The patch of the target covered by the binder is part strand and part loop. Its centre is greasy and aromatic, and its edges carry acidic and polar groups. The target is elongation factor P from *Tropheryma whipplei*, a protein that helps ribosomes join difficult stretches of proline. The binder is a minibinder of 63 residues that lays two helices on this patch. Every structure and every binding effect described here is a computational prediction; none has been measured in a laboratory.

Target sequence: MASTSDIRNGVVLNINGQLNTVIEFQHVKPGKGGAFVRTKLKNILTGKVVDKTFNAGASVVLENVDRRDCTYLYRDADSFVFMDLADYDQIRLTASQVASAANYLSDNQKVVIATHNNAPLYVDLPPSVVLAVTHTEPGVQADRSTGGTKPATLETGYQIQVPLFITVGTRIRVDTRTGAYIGKA

Starting binder sequence: SEEERARERAKERMLELLSEWNRKRRAGTLSPRFQELLQEMVEAAKAGDYERAEELFREAMRE

Computed backbone of the complex, before any changes:
């Protein structure tokens, strides 16, 4: 049986069937009234952050979320297939479970997959990845409306803005959180 | 330990072999023999038979 005394940053709470990671917590003992714990919770599936207060000593449900080091193998029509590097098991995720990470997955990309009760939840990428540009137009300075950037298609099919000097075949570092060009690799 | 080193080496070999598998798959040069060896290496590594996994890796890389 877990209680509010077990709340720490990083633990996962099950609240009304939804998994939430504790990102902040504070125990409060007011001069009058009962003690309580304020938390900020991030929903693992939606990413939404909410505040929630628990009476001190209240029962909470902790969940075990395993994080597995994996490598991306391939995709087929409905799924992305990865291999767990510890036991060589193959793990299939749906497109919704991969979500925006699909924009940055190249062959053999190392990822972390979060699982709960052996069911995959989501994919975490490194903060940046290196990807090759497969299409972009020549960067001519005749039109200044773009502010010195141009569209480029990456080997994953994702399109980002890059400096005009970037050419097809260039390997570039891309921020996986914002989609921004960071630099040449 | 020796076991930890062998496990880590097998992991590194597996990543290298999977990289080669993807290269061959995209180039259209992936042979049935290569696929057999990859699968056998996966099974050997799962069983903790890292010596056999190393042998299978080396044979696959020659394909």
């Amino acid at each position: 049986m877990a209680s509010t005394s077990d709340i720490r940053n990083g633990v996962v709470l099950n609240i009304n069937g939804q998994l939430n990671t504790v990102i902040e917590f504070q125990h409060v003992k007011p001069g009058k009234g009962g003690a309580f714990v304020r938390t900020k919770l991030k929903n693992i599936l939606t990413g939404k952050v909410v505040d929630k207060t628990f009476n001190a000593g209240a029962s909470v449900v902790l969940e075990n979320v395993d994080r597995r080091d994996c490598t991306y193998l391939y995709r087929d029509a409905d799924s992305f297939v990865f291999m767990d590097l510890a036991d060589y098991d193959q793990i299939r995720l749906t497109a919704s479970q991969v979500a925006s990470a699909a924009n940055y997955l190249s062959d053999n990309q190392k990822v972390v997959i979060a699982t709960h009760n052996n069911a995959p939840l989501y994919v975490d990428l490194p903060p940046s990845v290196v990807l090759a540009v497969t299409h972009t137009e020549p960067g001519v300075q005749a039109d200044r409306s773009t502010g010195g950037t141009k569209p480029a298609t990456l080997e994953t099919g994702y399109q980002i803005q890059v400096p005009l000097f970037i050419t097809v075949g260039t390997r570039i570092r891309v921020d996986t959180r914002t989609g921004a060009y960071i630099g040449k690799a | 330990s020796e076991e930890e080193r062998a496990r880590e080496r097998a992991k590194e070999r597996m990543l290298e072999l999977l990289s080669e598998w993807n290269r061959k798959r995209r180039a259209g040069t992936l042979s049935p023999r290569f696929q057999e060896l990859l699968q056998e290496m996966v099974e050997a590594a799962k069983a903790g038979d890292y010596e056999r996994a190393e042998e299978l890796f080396r044979e696959a890389m020659r394909e």

On the target, Thr71, Leu73, Tyr74, Met83 and Tyr88 lie in strands, as do Asn108 and Lys110, while Leu85, Asp87 and Asp107 lie in loops. The binder's first helix supplies most of the starting contacts. Its Met14 rests on target Met83 and Tyr88, Leu15 on Thr71 and Leu85, Leu18 on Leu73, and Trp21 on Tyr74. The backbone of binder Lys11 hydrogen-bonds to Tyr88. Further along, binder Asn22 meets Leu73, Asp107 and Asn108, and binder Arg25 and Arg26 form salt bridges with Asp107. From the second helix, binder Ala45 and Lys46 lean on Tyr88. Each step below changes one binder residue in the template, the best design so far.

## Step 1: glutamine in place of Asn22

Asn22, on the binder's first helix, hydrogen-bonds to the backbone of target Leu73 and to Asn108, and lies against Asp107. Glutamine keeps the amide on a longer side chain. Predicted binding is about the same, and the template stays as it is. Gln22 retains the Leu73 and Asp107 contacts but loses the bond to Asn108. The shared amide probably accounts for the small effect.

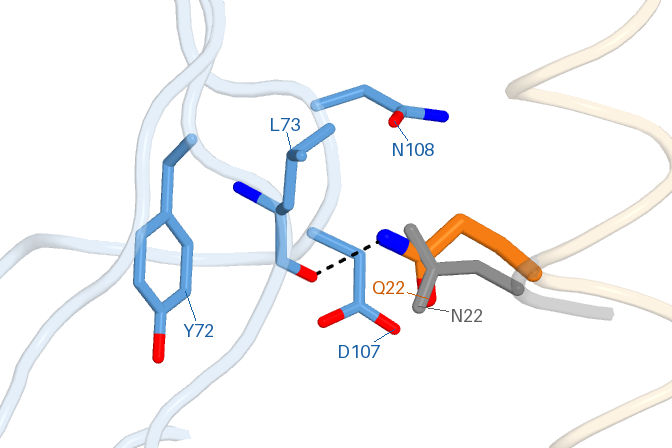
Glutamine (orange) in place of Asn22 (gray), with target residues Tyr72, Leu73, Asp107 and Asn108 in blue. Dashes in these pictures mark polar contacts in a single prediction; the text counts only contacts that most of the models share.

## Step 2: phenylalanine in place of Met14

Met14 sits mid-helix, its side chain against target Met83 and Tyr88. The substitution exchanges a flexible chain for a rigid aromatic ring. The variant ranks far lower, and the template is kept. The model finds no reliable placement for this binder, so there are no new contacts to read. Both side chains are greasy, so the difference may lie in shape.

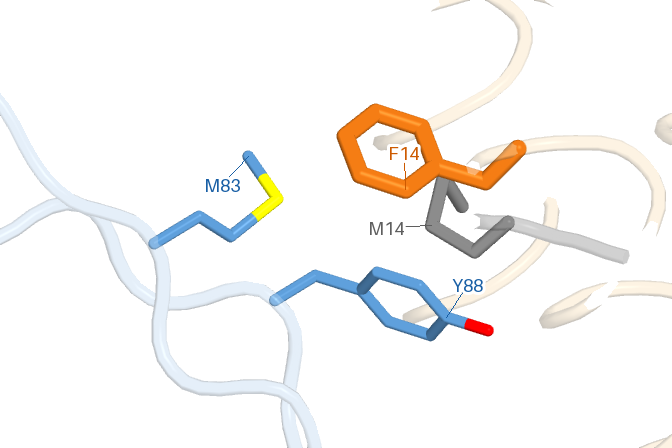
Phenylalanine in place of Met14, near target Met83 and Tyr88.

## Step 3: glutamic acid in place of Asn22

The same Asn22, with its contacts to target Leu73, Asp107 and Asn108, now gives way to an acid. Predicted binding is far weaker, and the substitution is dropped. Again the predicted complex is too uncertain to supply contacts. A likely reason is charge: glutamic acid brings a negative group towards Asp107, which is itself negative.

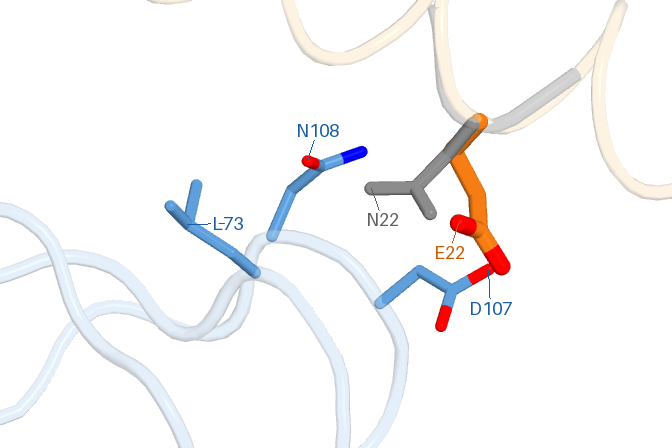
Glutamic acid in place of Asn22, laid onto the earlier design's pose, with target Leu73, Asp107 and Asn108.

## Step 4: isoleucine in place of Val42

Val42, on the second helix, only grazes target Met83 and Tyr88. Isoleucine adds one carbon to the side chain. The variant ranks higher, and Ile42 is carried forward in a new template. It now rests firmly on Met83, and the extra greasy surface plausibly helps beside that equally greasy partner.

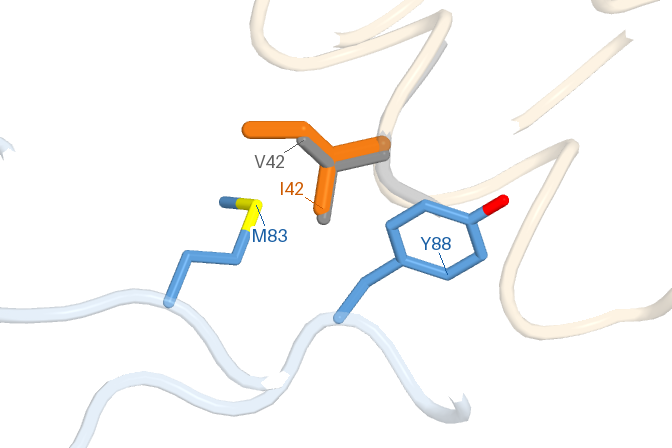
Isoleucine in place of Val42, facing target Met83 and Tyr88.

## Step 5: leucine in place of Ile42

The new Ile42 lies against target Met83. Leucine has the same number of carbons, branched at a different point. Predicted binding is weaker, so Ile42 remains. Leu42 touches both Met83 and Tyr88, one residue more than before, so the contacts do not explain the result. The shape of the side chain may matter here as well as its size.

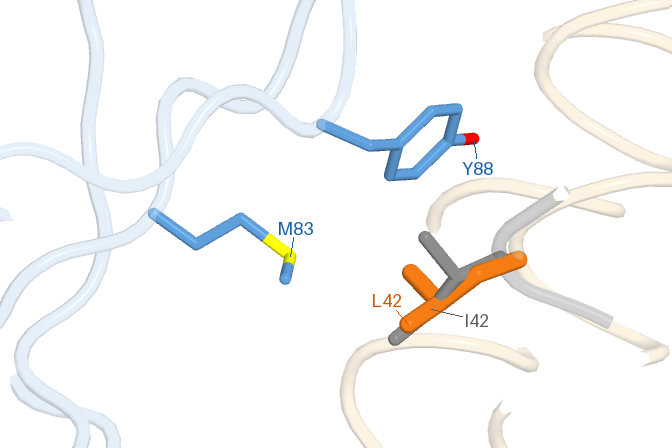
Leucine in place of Ile42, with target Met83 and Tyr88.

## Step 6: phenylalanine in place of Lys46

Lys46, one turn further along the second helix, lies along target Tyr88. The substitution removes a positive charge and puts a ring in its place. This variant ranks far lower than the template, which is unchanged. No trustworthy arrangement of the complex emerges. One possible reason is that a bulky greasy ring suits this edge poorly, with acidic Asp87 and Asp89 close by on the target.

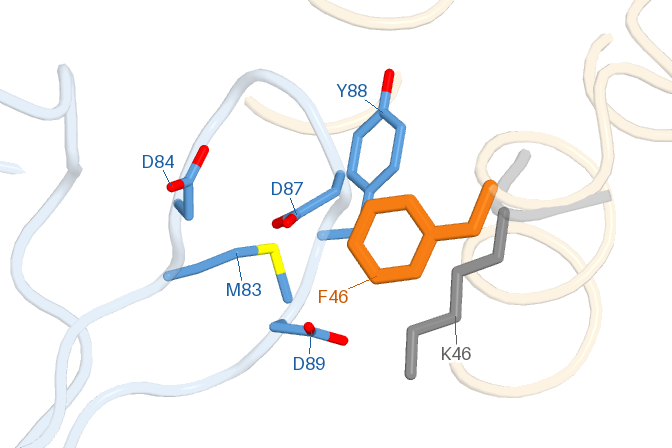
Phenylalanine in place of Lys46, laid onto the earlier design's pose, near target Met83, Asp84, Asp87, Tyr88 and Asp89.

## Step 7: histidine in place of Arg26

Arg26, towards the end of the first helix, forms a salt bridge with target Asp107. Histidine is shorter and carries less positive charge. There is little to separate the two in predicted binding, and Arg26 stays. His26 still reaches Asp107, now through a hydrogen bond, and binder Met14 gains contact with Met83. Keeping a polar link to Asp107 may be what limits the change.

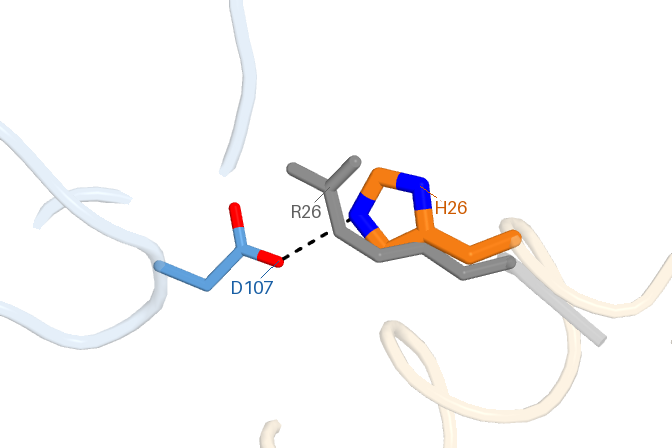
Histidine in place of Arg26, beside target Asp107.

## Step 8: glutamine in place of Asn22

This substitution returns, now in the template carrying Ile42. Here Asn22 lies against target Asp107 and hydrogen-bonds to Asn108. The variant ranks level with the template, which is retained. Gln22 bonds to the backbone of Leu73 and keeps its place beside Asp107, while binder Ser19 picks up a hydrogen bond to Asn108. One polar contact appears to stand in for another.

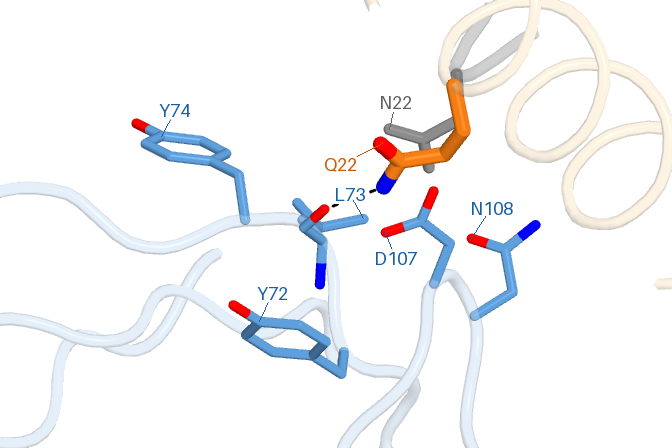
Glutamine in place of Asn22 in the later template, with target Tyr72, Leu73, Tyr74, Asp107 and Asn108.

## Step 9: asparagine in place of Ala45

Ala45, on the second helix, sits against the ring of target Tyr88. Asparagine is larger and polar. Predicted binding hardly moves, and Ala45 is kept. Asn45 rests on the same tyrosine, which fits the flat result: the position seems to tolerate a modest polar group.

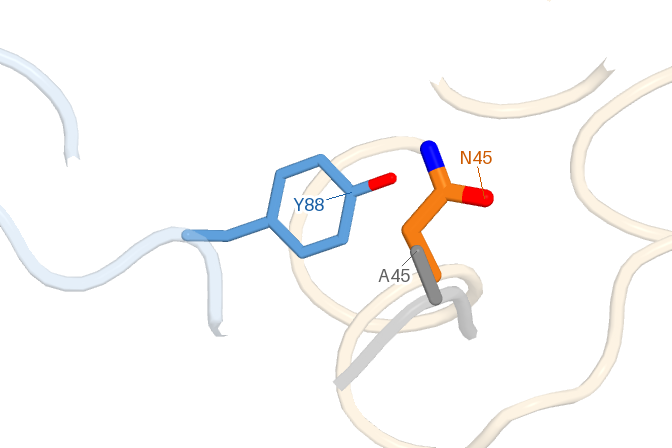
Asparagine in place of Ala45, against target Tyr88.

## Step 10: methionine in place of Leu18

Leu18, on the first helix, is pressed against target Leu73. Methionine is also greasy, but longer and unbranched. The variant ranks lower, and Leu18 stays. Met18 still meets Leu73, though binder Lys11 loses its contact with Leu85. The more flexible side chain may fill the space less well, but the contacts offer only faint support for that.

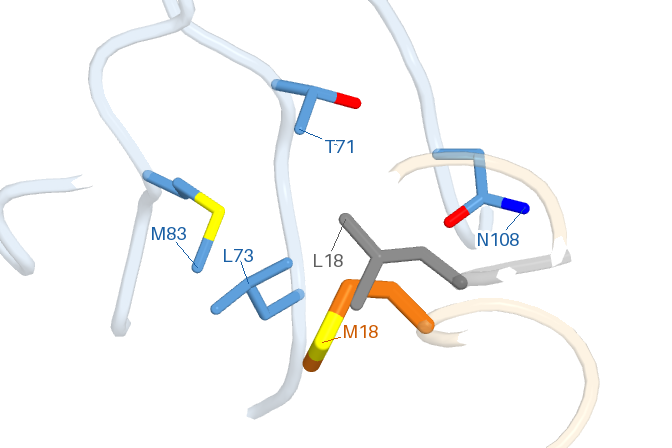
Methionine in place of Leu18, with target Thr71, Leu73, Met83 and Asn108.

## Step 11: asparagine in place of Arg7

Arg7, near the start of the first helix, makes only light contact with target Tyr88. Asparagine is shorter and uncharged. Predicted binding is weaker, leaving the template as before. Asn7 makes no lasting contact with the target, perhaps because it is too short. Elsewhere the changes are mixed. Binder Ser19 gains a bond to Asn108 and Arg25 a contact with Tyr74, while Lys11 loses Leu85, Asn22 its bond to Asn108, and Ile42 its hold on Met83.

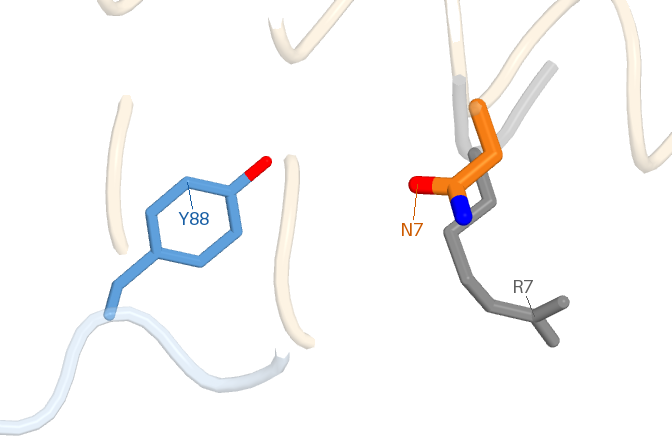
Asparagine in place of Arg7, near target Tyr88.

## Step 12: glycine in place of Lys46

Lys46 again starts out lying along target Tyr88. Glycine takes away the whole side chain. The variant ranks lower than the template, and Lys46 remains. Gly46 comes only lightly near Asp87 and Tyr88, as expected of a residue with no side chain to offer.

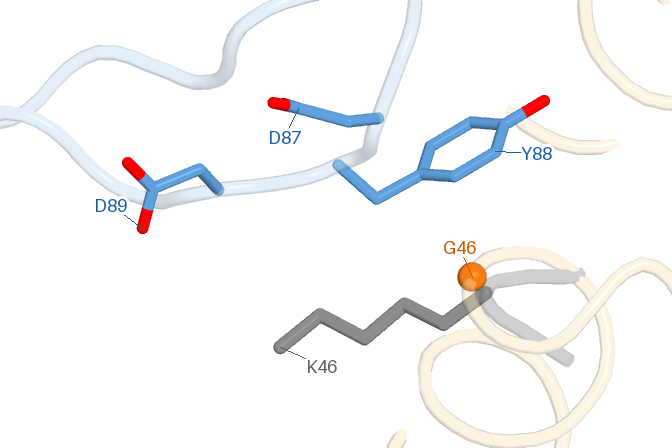
Glycine in place of Lys46, with target Asp87, Tyr88 and Asp89.

## Step 13: alanine in place of Ile42

Ile42 rests on target Met83. Alanine trims it to a single carbon. Weaker predicted binding follows, and Ile42 is retained. Ala42 now sits against Tyr88 instead, binder Met14 takes up contact with Met83, and Lys46 lets go of Tyr88. The loss of greasy surface is the likeliest reason.

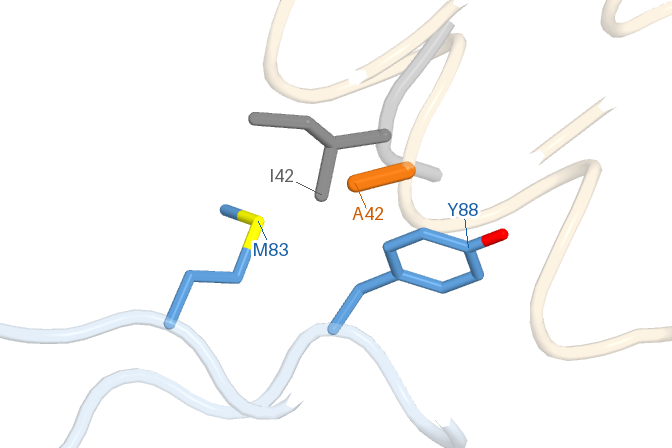
Alanine in place of Ile42, with target Met83 and Tyr88.

## Step 14: isoleucine in place of Ala10

Ala10, on the first helix, just brushes target Tyr88. Isoleucine is much larger and greasier. The variant ranks higher, and Ile10 joins Ile42 in the template. Yet Ile10 makes the same light contact with Tyr88 as alanine did, so the listed contacts do not explain the gain.

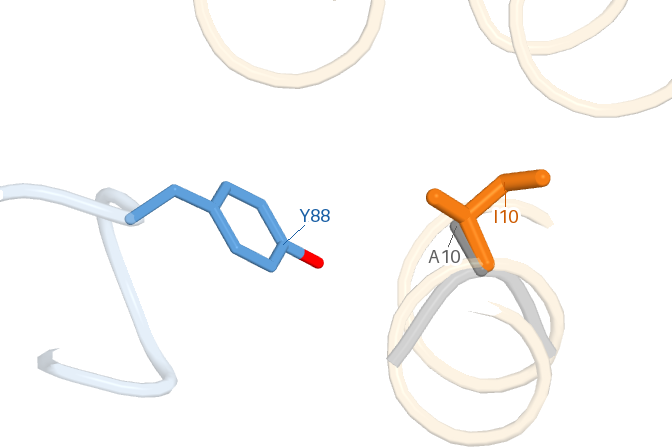
Isoleucine in place of Ala10, near target Tyr88.

## Step 15: asparagine in place of Lys46

In the current template, Lys46 lies along target Tyr88 and forms a salt bridge with Asp89. Asparagine gives up the charge for a short amide. Predicted binding is stronger, and Asn46 is carried forward. Its side chain hydrogen-bonds to the backbone of Asp87 and rests on that residue. Around it, binder Leu18 gains contact with Met83 and a backbone hydrogen bond to Asn108, while Ile42 shifts from Met83 to Tyr88. A small amide that can hydrogen-bond probably suits this loop, something neither phenylalanine nor glycine offers in its side chain.

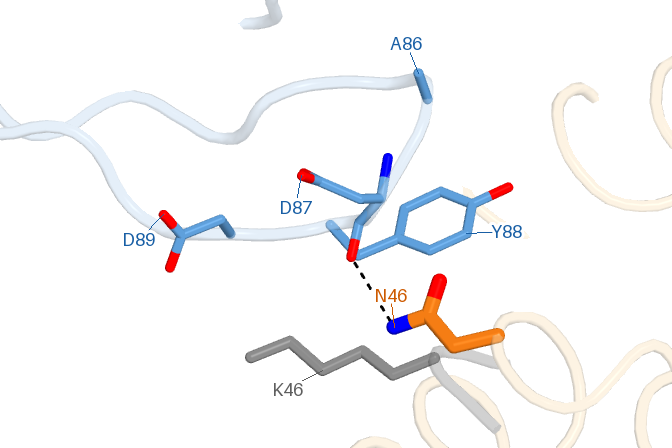
Asparagine in place of Lys46, with target Ala86, Asp87, Tyr88 and Asp89.

## Step 16: valine in place of Leu15

Leu15, on the first helix, touches target Thr71, Leu85 and Lys110. Valine is one carbon shorter. The variant ranks far lower, and Leu15 stays. Val15 only skims Leu85 and Lys110 and loses Thr71, and the backbone bond from binder Leu18 to Asn108 disappears. The shorter side chain probably cannot fill the same space.

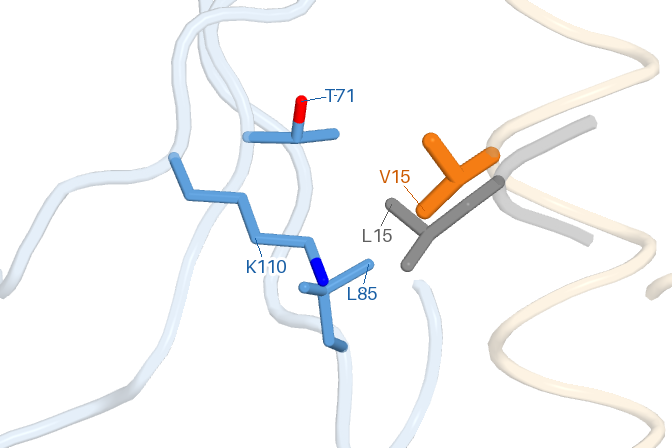
Valine in place of Leu15, with target Thr71, Leu85 and Lys110.

## Step 17: leucine in place of Met14

Met14 now rests on target Tyr88. Leucine is greasy too, but shorter and branched. Predicted binding is far weaker, and the template holds. The complex is not predicted with any confidence, so the new contacts are unknown. As neither phenylalanine nor leucine serves here, greasiness alone seems insufficient; methionine's long, flexible chain may be what fits.

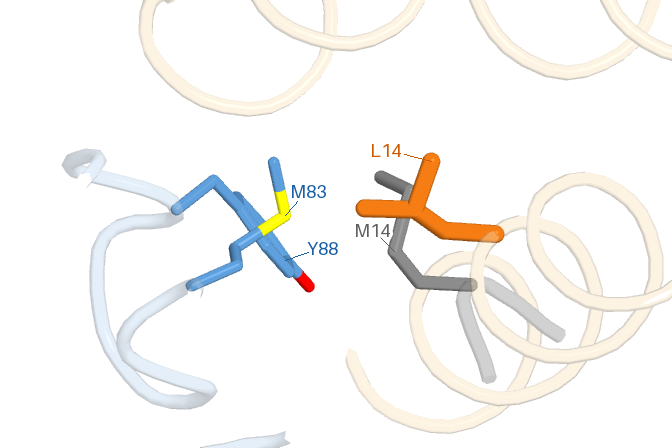
Leucine in place of Met14, near target Met83 and Tyr88.

## Step 18: aspartic acid in place of Leu30

Leu30 lies in a loop of the binder and makes no lasting contact with the target. The substitution turns a greasy residue into a charged one. The variant ranks far lower, and Leu30 is kept. Asp30 does not reach the target either. Binder Ser19 gains a bond to Asn108 as Leu18 loses its own, which hardly accounts for so large a drop. The harm may come through the binder's own fold.

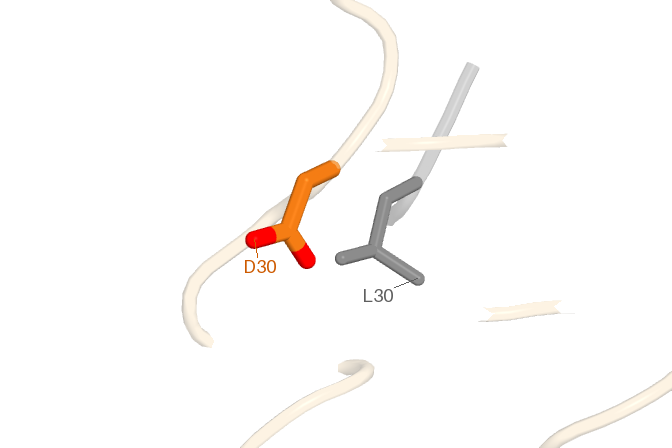
Aspartic acid in place of Leu30, with no target residue close enough to be drawn.

## The resulting design

The best design carries isoleucine at 10 and 42 and asparagine at 46. It ranks far higher than the starting design, and its interface is predicted with confidence.

Final binder sequence: SEEERARERIKERMLELLSEWNRKRRAGTLSPRFQELLQEMIEAANAGDYERAEELFREAMRE

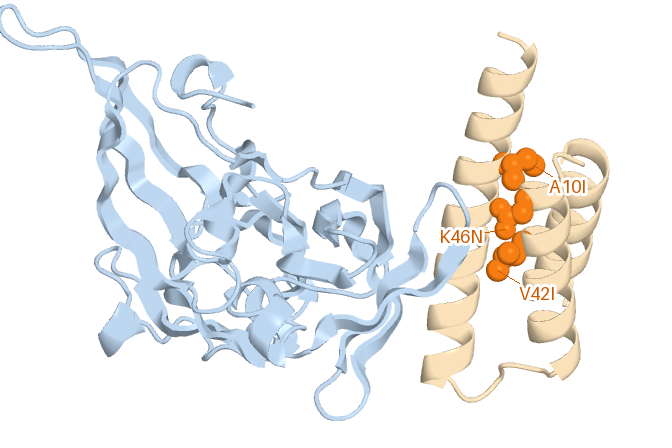
The whole final complex, with the target in pale blue, the binder in pale orange and the side chains that differ from the start as orange spheres.

## What this target wants from a binder

The predictions favor a greasy ridge on the first helix, set against the target's Leu73, Met83, Leu85 and Tyr88. Leucine is preferred at 15 and 18, and methionine at 14. Close greasy relatives rank lower at all three positions, so shape appears to count along with greasiness. Trp21, resting on Leu73 and Tyr74, belongs to the same ridge but is never varied.

On the second helix, position 42 favors isoleucine over valine, leucine and alanine. Position 46 favors asparagine, which can bond to the backbone of Asp87; glycine, lysine and especially phenylalanine do less well. Position 45 accepts alanine or asparagine equally.

Near Asp107, the binder needs polar side chains without negative charge. Asparagine and glutamine are interchangeable at 22, whereas glutamic acid is best avoided. Arginine and histidine do about equally well at 26.

Some preferences lack a clear cause at the interface. Isoleucine at 10 is favored over alanine, arginine at 7 over asparagine, and leucine at 30 over aspartic acid, although these residues touch the target lightly or not at all. The predictions therefore favor care with residues beyond the contact surface as well as those within it.